# A minibinder against an Achromobacter peptidase C39-like protein

An arginine reaches out from a loop at this binding site, offering a positive charge beside backbone groups and nonpolar side chains. The target is a peptidase C39-like domain-containing protein from Achromobacter, possibly just one domain of it, and the binder has 79 residues. All structures and binding effects described here are computed, not measured.

Target sequence: MNATPAHRTAVPYFCQWESAHLASEIIQGKLALVDDPAWRGSGARDADEYGRWASHVCGMACLKMVLAARDRRHYPTLELARGSLPYGAYTVEGEQIKGMIYAPFVRYVDEVFGLAARVHVDLRADELHGLMSRAAYFMASVHPWIRWPDRQPPRKGGHLVLVTRATPDSVTFHNPSGEPGTQADVELPLAVFDEFFAGRGVAILAAA

Starting binder: MTKLEELKELVKKTIEKNPDGKLTEEEKEELRKAFKEYGLSDEEQEEYWKWFFKNFPDFLDMIEVSAEIYGQDSDSGFR

Folding the sequences together gives this model.
Amino acid sequence: MNATPAHRTAVPYFCQWESAHLASEIIQGKLALVDDPAWRGSGARDADEYGRWASHVCGMACLKMVLAARDRRHYPTLELARGSLPYGAYTVEGEQIKGMIYAPFVRYVDEVFGLAARVHVDLRADELHGLMSRAAYFMASVHPWIRWPDRQPPRKGGHLVLVTRATPDSVTFHNPSGEPGTQADVELPLAVFDEFFAGRGVAILAAA
Amino acid sequence: MTKLEELKELVKKTIEKNPDGKLTEEEKEELRKAFKEYGLSDEEQEEYWKWFFKNFPDFLDMIEVSAEIYGQDSDSGFR
């Protein structure tokens, strides 16, 4: 029986889209990103920049949540993304945005924010419990359909969620692209999480 | 040739053999072994991804196989 989520879940939730309460409409295509009424909160220079980037920033939303927990400050998600470009965490070719690339991201968060981080690949889901004894958080690669955990995804990976806790039998995470009700402190059985988990991600190491 | 140049050449040849954008499971396993054997440094991985996305931005099977070893996600909340 798991009865201690409150101080383990003190990490503030931030959706990758500024209007978190409209995530379902965004996912369904009923609200274009340029029409997100809160887009200015992202740090975008205009709605078009938000529209190009907001679908690509789940990793930066994870970072925003980590930094908010540490610093009690809100770093705009697109300012985090823009700051990462000199490090190479994203590549921009014309209007195509590719990334997030883990190794440059690790260097970025270390140099700019003093966060120690480590890339993991080829990680089994049953190793997450042990990993979380050494890491404060884990940015886990999962299929975005994890918001609908009873569906079989067409593949693993393609999206990052912020794991805040893992036991031998369960994983608890914040989902930057969750729908209302599946955003903060989502808890899934390990076997269910494993159906979406690509076995890779970025650990944010515990402070000394 | 450097390890990075050898890897780029392997990736290009594999893509040329698969114009439909799909890799067989046998090809994926051979690539996994090669990516592990080349053991690119962090700097070489960054160069690999810049080169790959400039040349083959939509080859999803190769993106995924590369990401299994060199760490990347499309970082998308959609679909």

The arginine is the target's R200, which initially forms salt bridges with binder E64 and D73. The binder lays its third helix across target K98, I101, A103 and P104, while its C-terminal loop runs past target M100, Y102 and G158. Each mutant is compared with the baseline, the best design so far.

## Q72V

Q72V is predicted to strengthen binding. In the binder's terminal loop, glutamine rests against target I101 and hydrogen-bonds through its backbone to target R200. Valine keeps both interactions and also packs against target G99. A compact nonpolar side chain probably suits this surface better than a flexible amide. V72 joins the baseline.

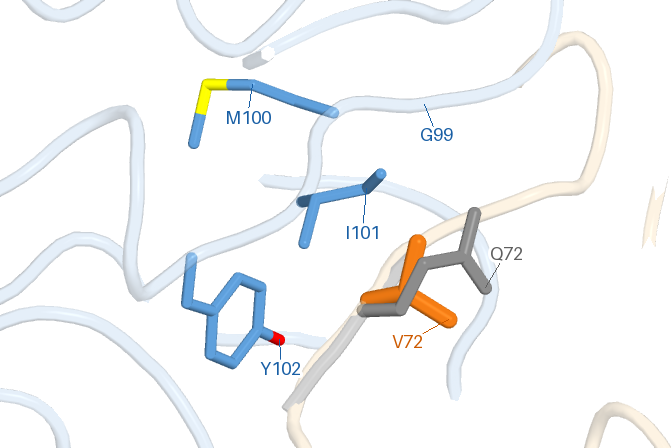
Q72V, with the old side chain in gray, the new one in orange, and target G99, M100, I101 and Y102 in blue. Only one of the repeated predictions is pictured each time, with dashes for its possible hydrogen bonds; the text follows the consensus of the predictions, so the two can differ.

## F53Y/A67E

With F53Y/A67E, the modelled interface deteriorates sharply. Binder F53, in helix 3, leans on target K98, while A67, in helix 4, only grazes target V121 and R200. The mutant cannot be placed reliably, so its contacts are unknown. Either the added hydroxyl or the new charge could be responsible, and neither is kept.

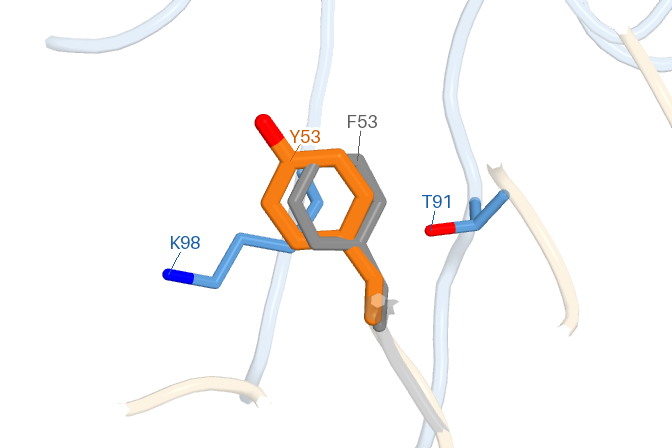
F53Y near target T91 and K98, with the mutant overlaid on the baseline pose.

## D58L/E64T

D58L/E64T is expected to be a much weaker binder. In this baseline, the binder's loop residue D58 just brushes target K98, and E64 in helix 4 does the same to target R155. Removing acids near basic residues may cost electrostatic attraction, but such marginal contacts explain little, and the mutant's pose is uncertain. The baseline stands.

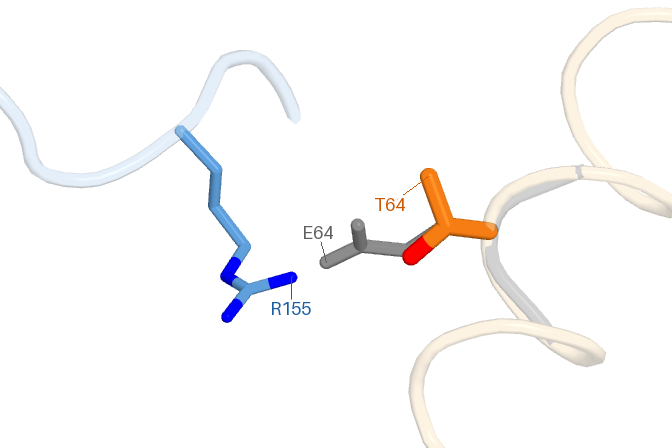
E64T beside target R155, with the mutant superimposed on the baseline pose.

## I63L/G77F

The modelled interface improves with I63L/G77F. Binder position 63, in helix 4, makes no consistent target contact before or after. In the terminal loop, G77 makes only glancing contacts, whereas F77 packs against target G157 and G158. Glycines leave backbone exposed for a flat ring to cover.

Other contacts shift too. Binder F78 leaves target I27 and gains P144 and G158, binder S76 hydrogen-bonds to target K98, and binder P57 loses target Q96 and K98. F77 is the more obvious explanation, but the substitutions are not separated. Both carry forward.

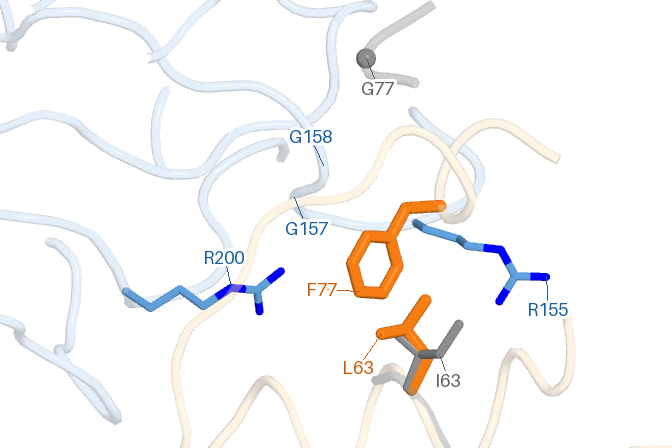
I63L/G77F with target R155, G157, G158 and R200, the old binder overlaid on the new pose.

## E43D/F53Y

E43D/F53Y is expected to hurt considerably. Both sites lie in binder helix 3, where E43 has no lasting target contact and F53 packs against target K98. No dependable pose emerges. Tyrosine at 53 now appears in two poor mutants, which casts suspicion on its hydroxyl, although aspartate could also destabilize the helix. The pair is dropped.

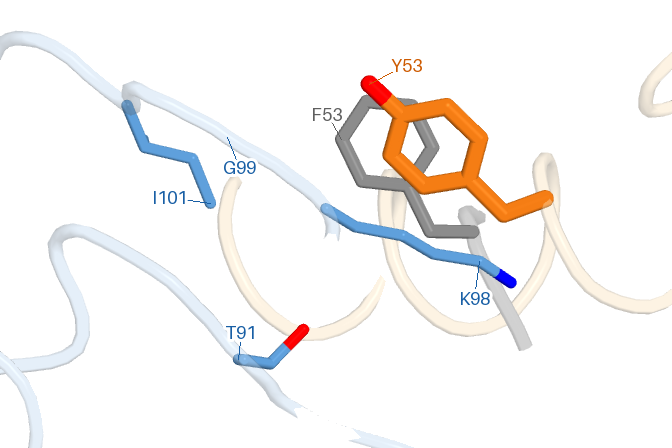
F53Y among target T91, K98, G99 and I101.

## D73Y/F78L

D73Y/F78L is predicted to weaken binding severely. Binder D73 is the hub of the terminal loop. It pairs backbone to backbone with target M100, hydrogen-bonds to target Y102, S141 and the G158 backbone, packs against target L160, and forms a salt bridge with R200. Binder F78 covers target P144, G158 and H159.

A bulky, neutral tyrosine is unlikely to replace that carboxylate, and leucine offers less surface than phenylalanine. With the pose unresolved, these remain inferences, and the baseline is retained.

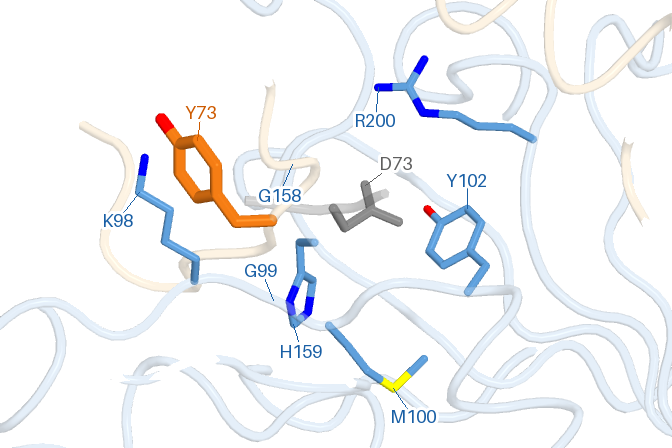
D73Y surrounded by target K98, G99, M100, Y102, G158, H159 and R200.

## E64T

On its own, E64T is expected to hurt greatly. Binder E64 now forms a salt bridge with target R155. Threonine is shorter, uncharged and less favorable in a helix, so it could cost both the bridge and local stability, though the mutant has no trustworthy pose to confirm this. E64 stays.

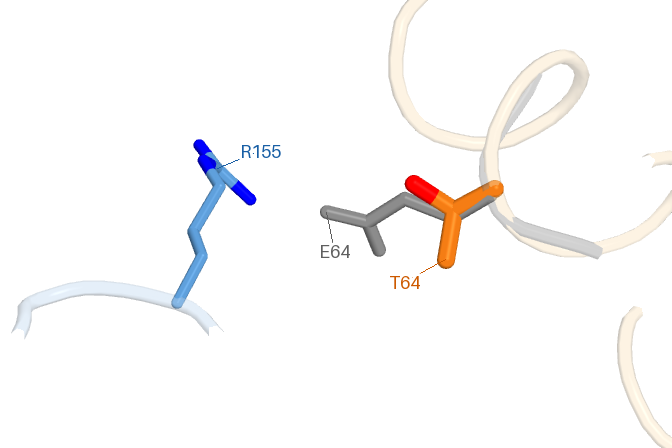
E64T and target R155, with the mutant laid over the baseline pose.

## F53W/E64P

The modelled interface deteriorates markedly with F53W/E64P. Tryptophan enlarges the binder ring that rests on target K98. Proline removes the charge that pairs with target R155 and may disrupt binder helix 4. The placement is unreliable, and since replacing E64 alone is already costly, this says little about W53. Neither is adopted.

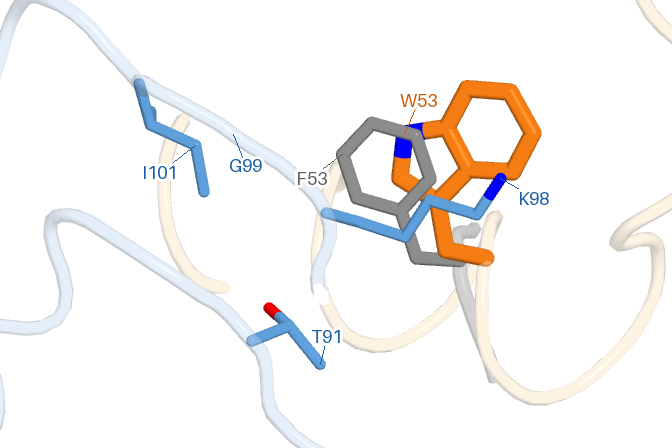
F53W near target T91, K98, G99 and I101, with the mutant superimposed on the baseline pose.

## D75E/S76T

D75E/S76T leaves predicted binding essentially unchanged. In the binder's terminal loop, the longer E75 packs against target H56, which D75 only skims, and T76 preserves serine's hydrogen bond to target K98. Binder K50 also gains contact with target T91, and binder F77 and R79 with target R155. These extra contacts bring no net benefit, so the baseline remains.

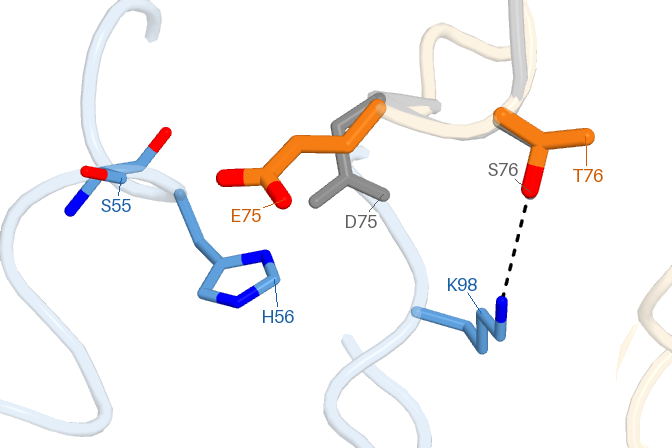
D75E/S76T beside target S55, H56 and K98.

## V72W

V72W is expected to be a far weaker binder. Tryptophan retains valine's packing on target I101 and backbone bond to target R200, and also reaches target G99 and M100. Elsewhere, binder D75 gains hydrogen bonds to target Q16 and H159, but binder S76 loses target K98 and binder L60 loses target R155. The large ring may push the loop out of its preferred arrangement. V72 is kept.

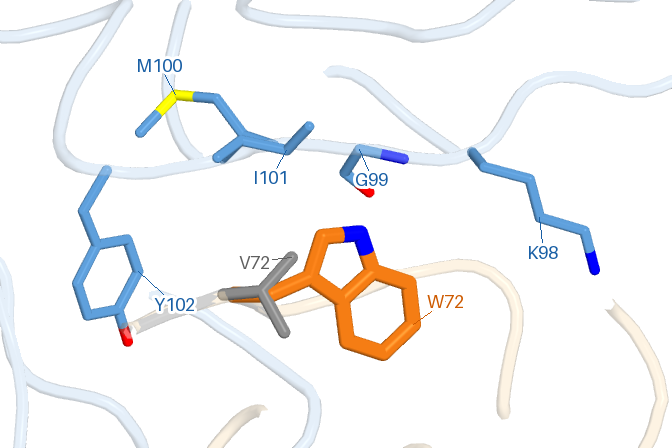
V72W against target K98, G99, M100, I101 and Y102.

## Q45R/E46R

Q45R/E46R is predicted to weaken binding substantially. In binder helix 3, Q45 hardly reaches target A103, but E46 forms a salt bridge with target R107. Reversing that charge would turn attraction into repulsion, and R45 adds more positive charge nearby. This is a plausible cause, though the pose is uncertain and the substitutions are untested singly. Both are discarded.

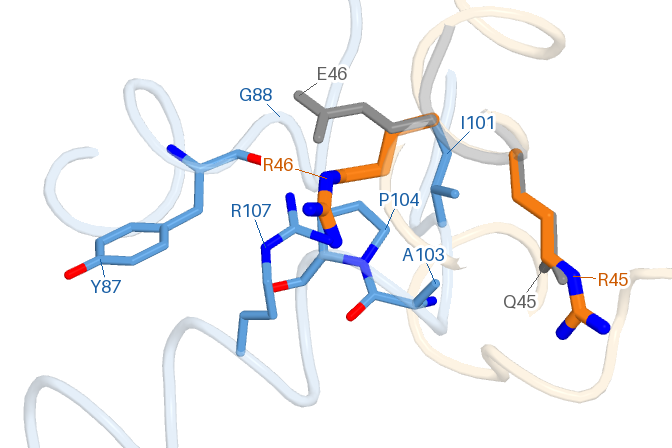
Q45R/E46R near target Y87, G88, I101, A103, P104 and R107, with the mutant overlaid on the baseline pose.

## W49F/K50H

With W49F/K50H, the modelled interface improves greatly. Both positions are in binder helix 3. F49 keeps tryptophan's packing on target I101 with a smaller ring. Whereas K50 scarcely meets target T91, H50 packs against target G88, T91 and I101 and hydrogen-bonds to T91 and the G88 backbone.

Histidine's flat, polar ring can pack and hydrogen-bond at once, which seems to suit this mixed surface. The smaller F49 may contribute too, and both enter the baseline.

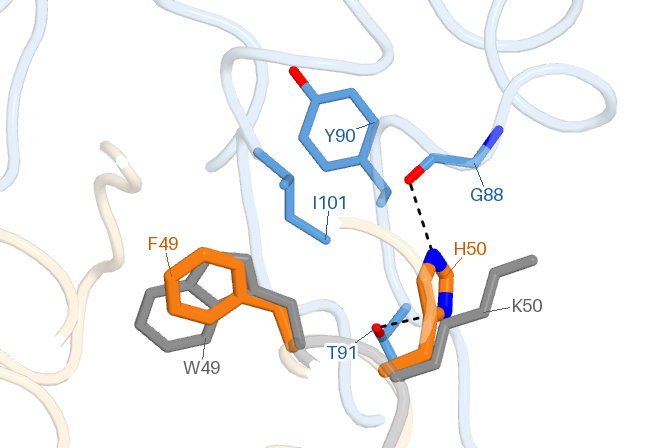
W49F/K50H against target G88, Y90, T91 and I101.

## D73I/R79L

D73I/R79L is expected to hurt badly. Isoleucine cannot reproduce binder D73's side-chain hydrogen bonds to target Y102 and S141 or its salt bridge with target R200. The binder's last residue, R79, lies only loosely near target P154 and R155. Without a credible pose, the loss cannot be assigned to either position, and the baseline holds.

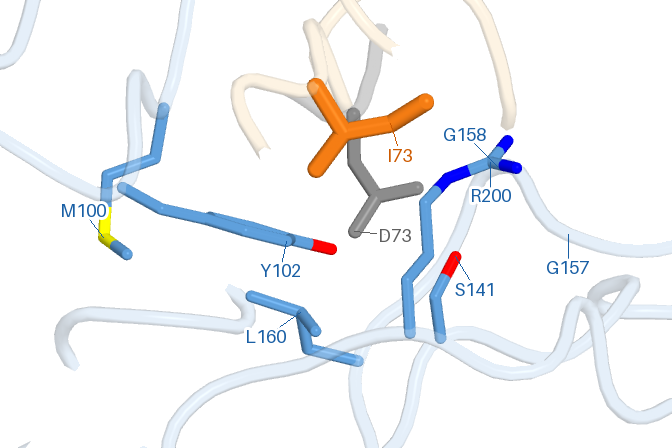
D73I among target M100, Y102, S141, G157, G158, L160 and R200.

## F78W

F78W makes no appreciable difference to predicted binding. Either ring at this binder loop position packs on target P144 and G158, and tryptophan adds a hydrogen bond to the G158 backbone. That bond may merely replace one with water. F78 remains.

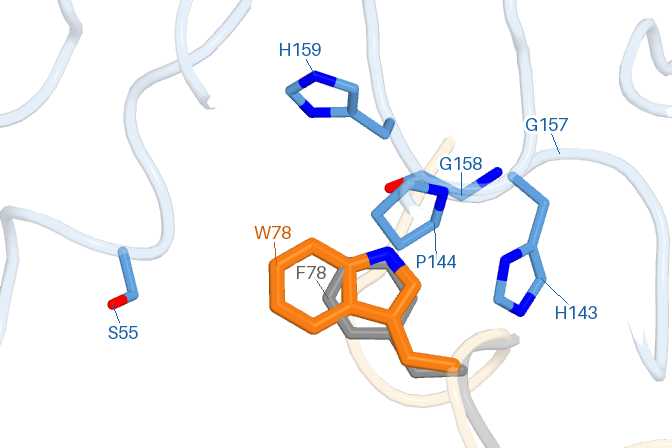
F78W near target S55, H143, P144, G157, G158 and H159.

## H50V

H50V is predicted to weaken binding by a wide margin. Valine still touches target T91, but loses histidine's hydrogen bonds and its packing on target G88 and I101. Further along the binder helix, F53 loses target T91 and K54 loses target E93. Histidine therefore appears to seat this stretch of helix, and it stays.

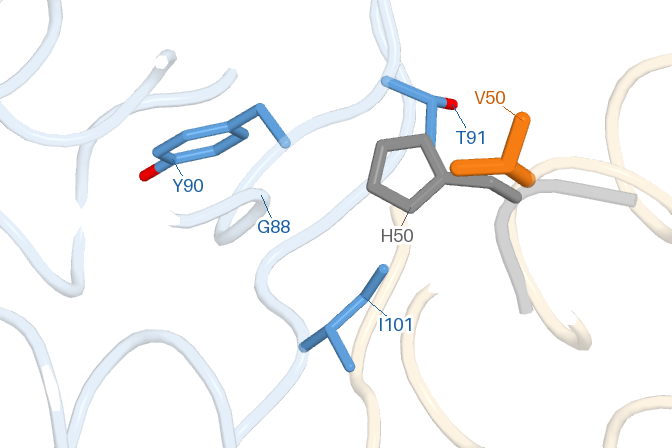
H50V beside target G88, Y90, T91 and I101.

## R79I

The modelled interface deteriorates steeply with R79I. Binder R79 has only fleeting contact with target P154 and R155, yet the mutant cannot be positioned with confidence. The contacts do not explain this. The result does caution against blaming D73I alone for the D73I/R79L outcome. R79 is retained.

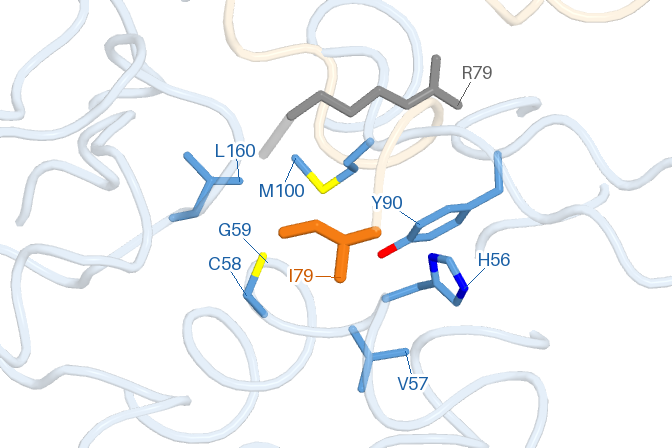
R79I with target H56, V57, C58, G59, Y90, M100 and L160, the mutant laid over the baseline pose.

## F49Y/D73E

F49Y/D73E is expected to be a much weaker binder. Binder Y49 still packs on target I101. E73 keeps most of aspartate's network and adds target H159, but loses the salt bridge with target R200. Binder A67 and F78 gain contacts with target R200 and H143, respectively. The longer acid may misplace its charge, or the tyrosine hydroxyl may be poorly accommodated. Neither is carried forward.

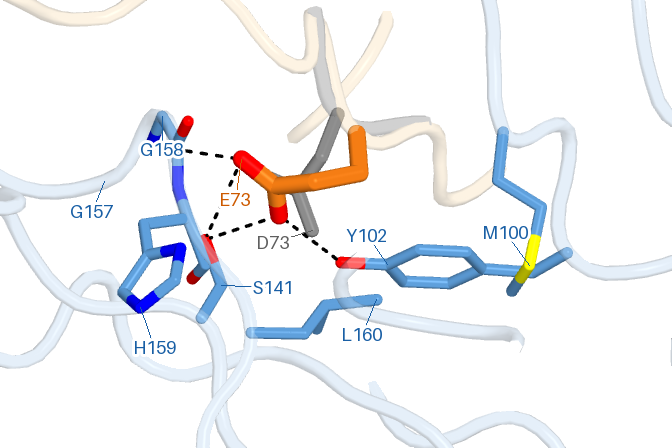
D73E among target M100, Y102, S141, G157, G158, H159 and L160.

## The final design and what the target favors

The best design carries W49F/K50H/I63L/Q72V/G77F. It has a confidently modelled interface and is expected to be a far stronger binder than the starting design.

Final binder: MTKLEELKELVKKTIEKNPDGKLTEEEKEELRKAFKEYGLSDEEQEEYFHWFFKNFPDFLDMLEVSAEIYGVDSDSFFR

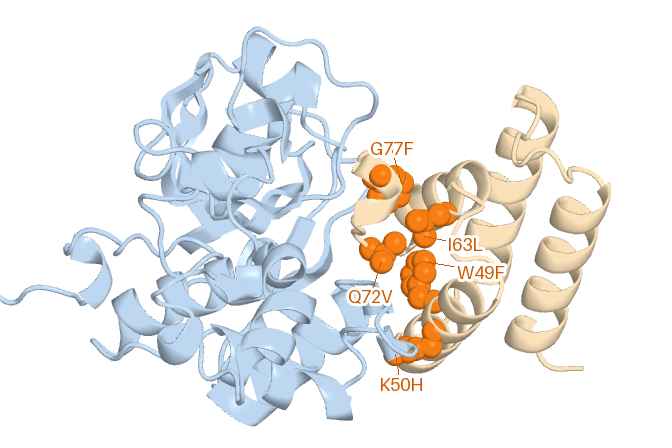
The final complex, with the target in pale blue, the binder in pale orange, and side chains that differ from the start as orange spheres.

Along binder helix 3, the predictions favor a ring that can hydrogen-bond, H50, against target G88 and T91, flanked by F49 and F53 on target I101. Acids complement the target's arginines, with binder E46 facing R107 and E64 facing R155.

In the binder's terminal loop, they favor a compact nonpolar V72 on target I101 and the short acid D73 among target Y102, S141 and R200. Aromatic rings at binder 77 and 78 cover target G158 and P144. Conservative substitutions at 75 and 76, or tryptophan at 78, appear neutral.

The clearest things to avoid, each predicted to hurt on its own, are binder V50, T64, W72 and I79. The predictions also argue against reversing the charge at binder 46 or replacing F53 or D73, though that evidence comes only from paired substitutions.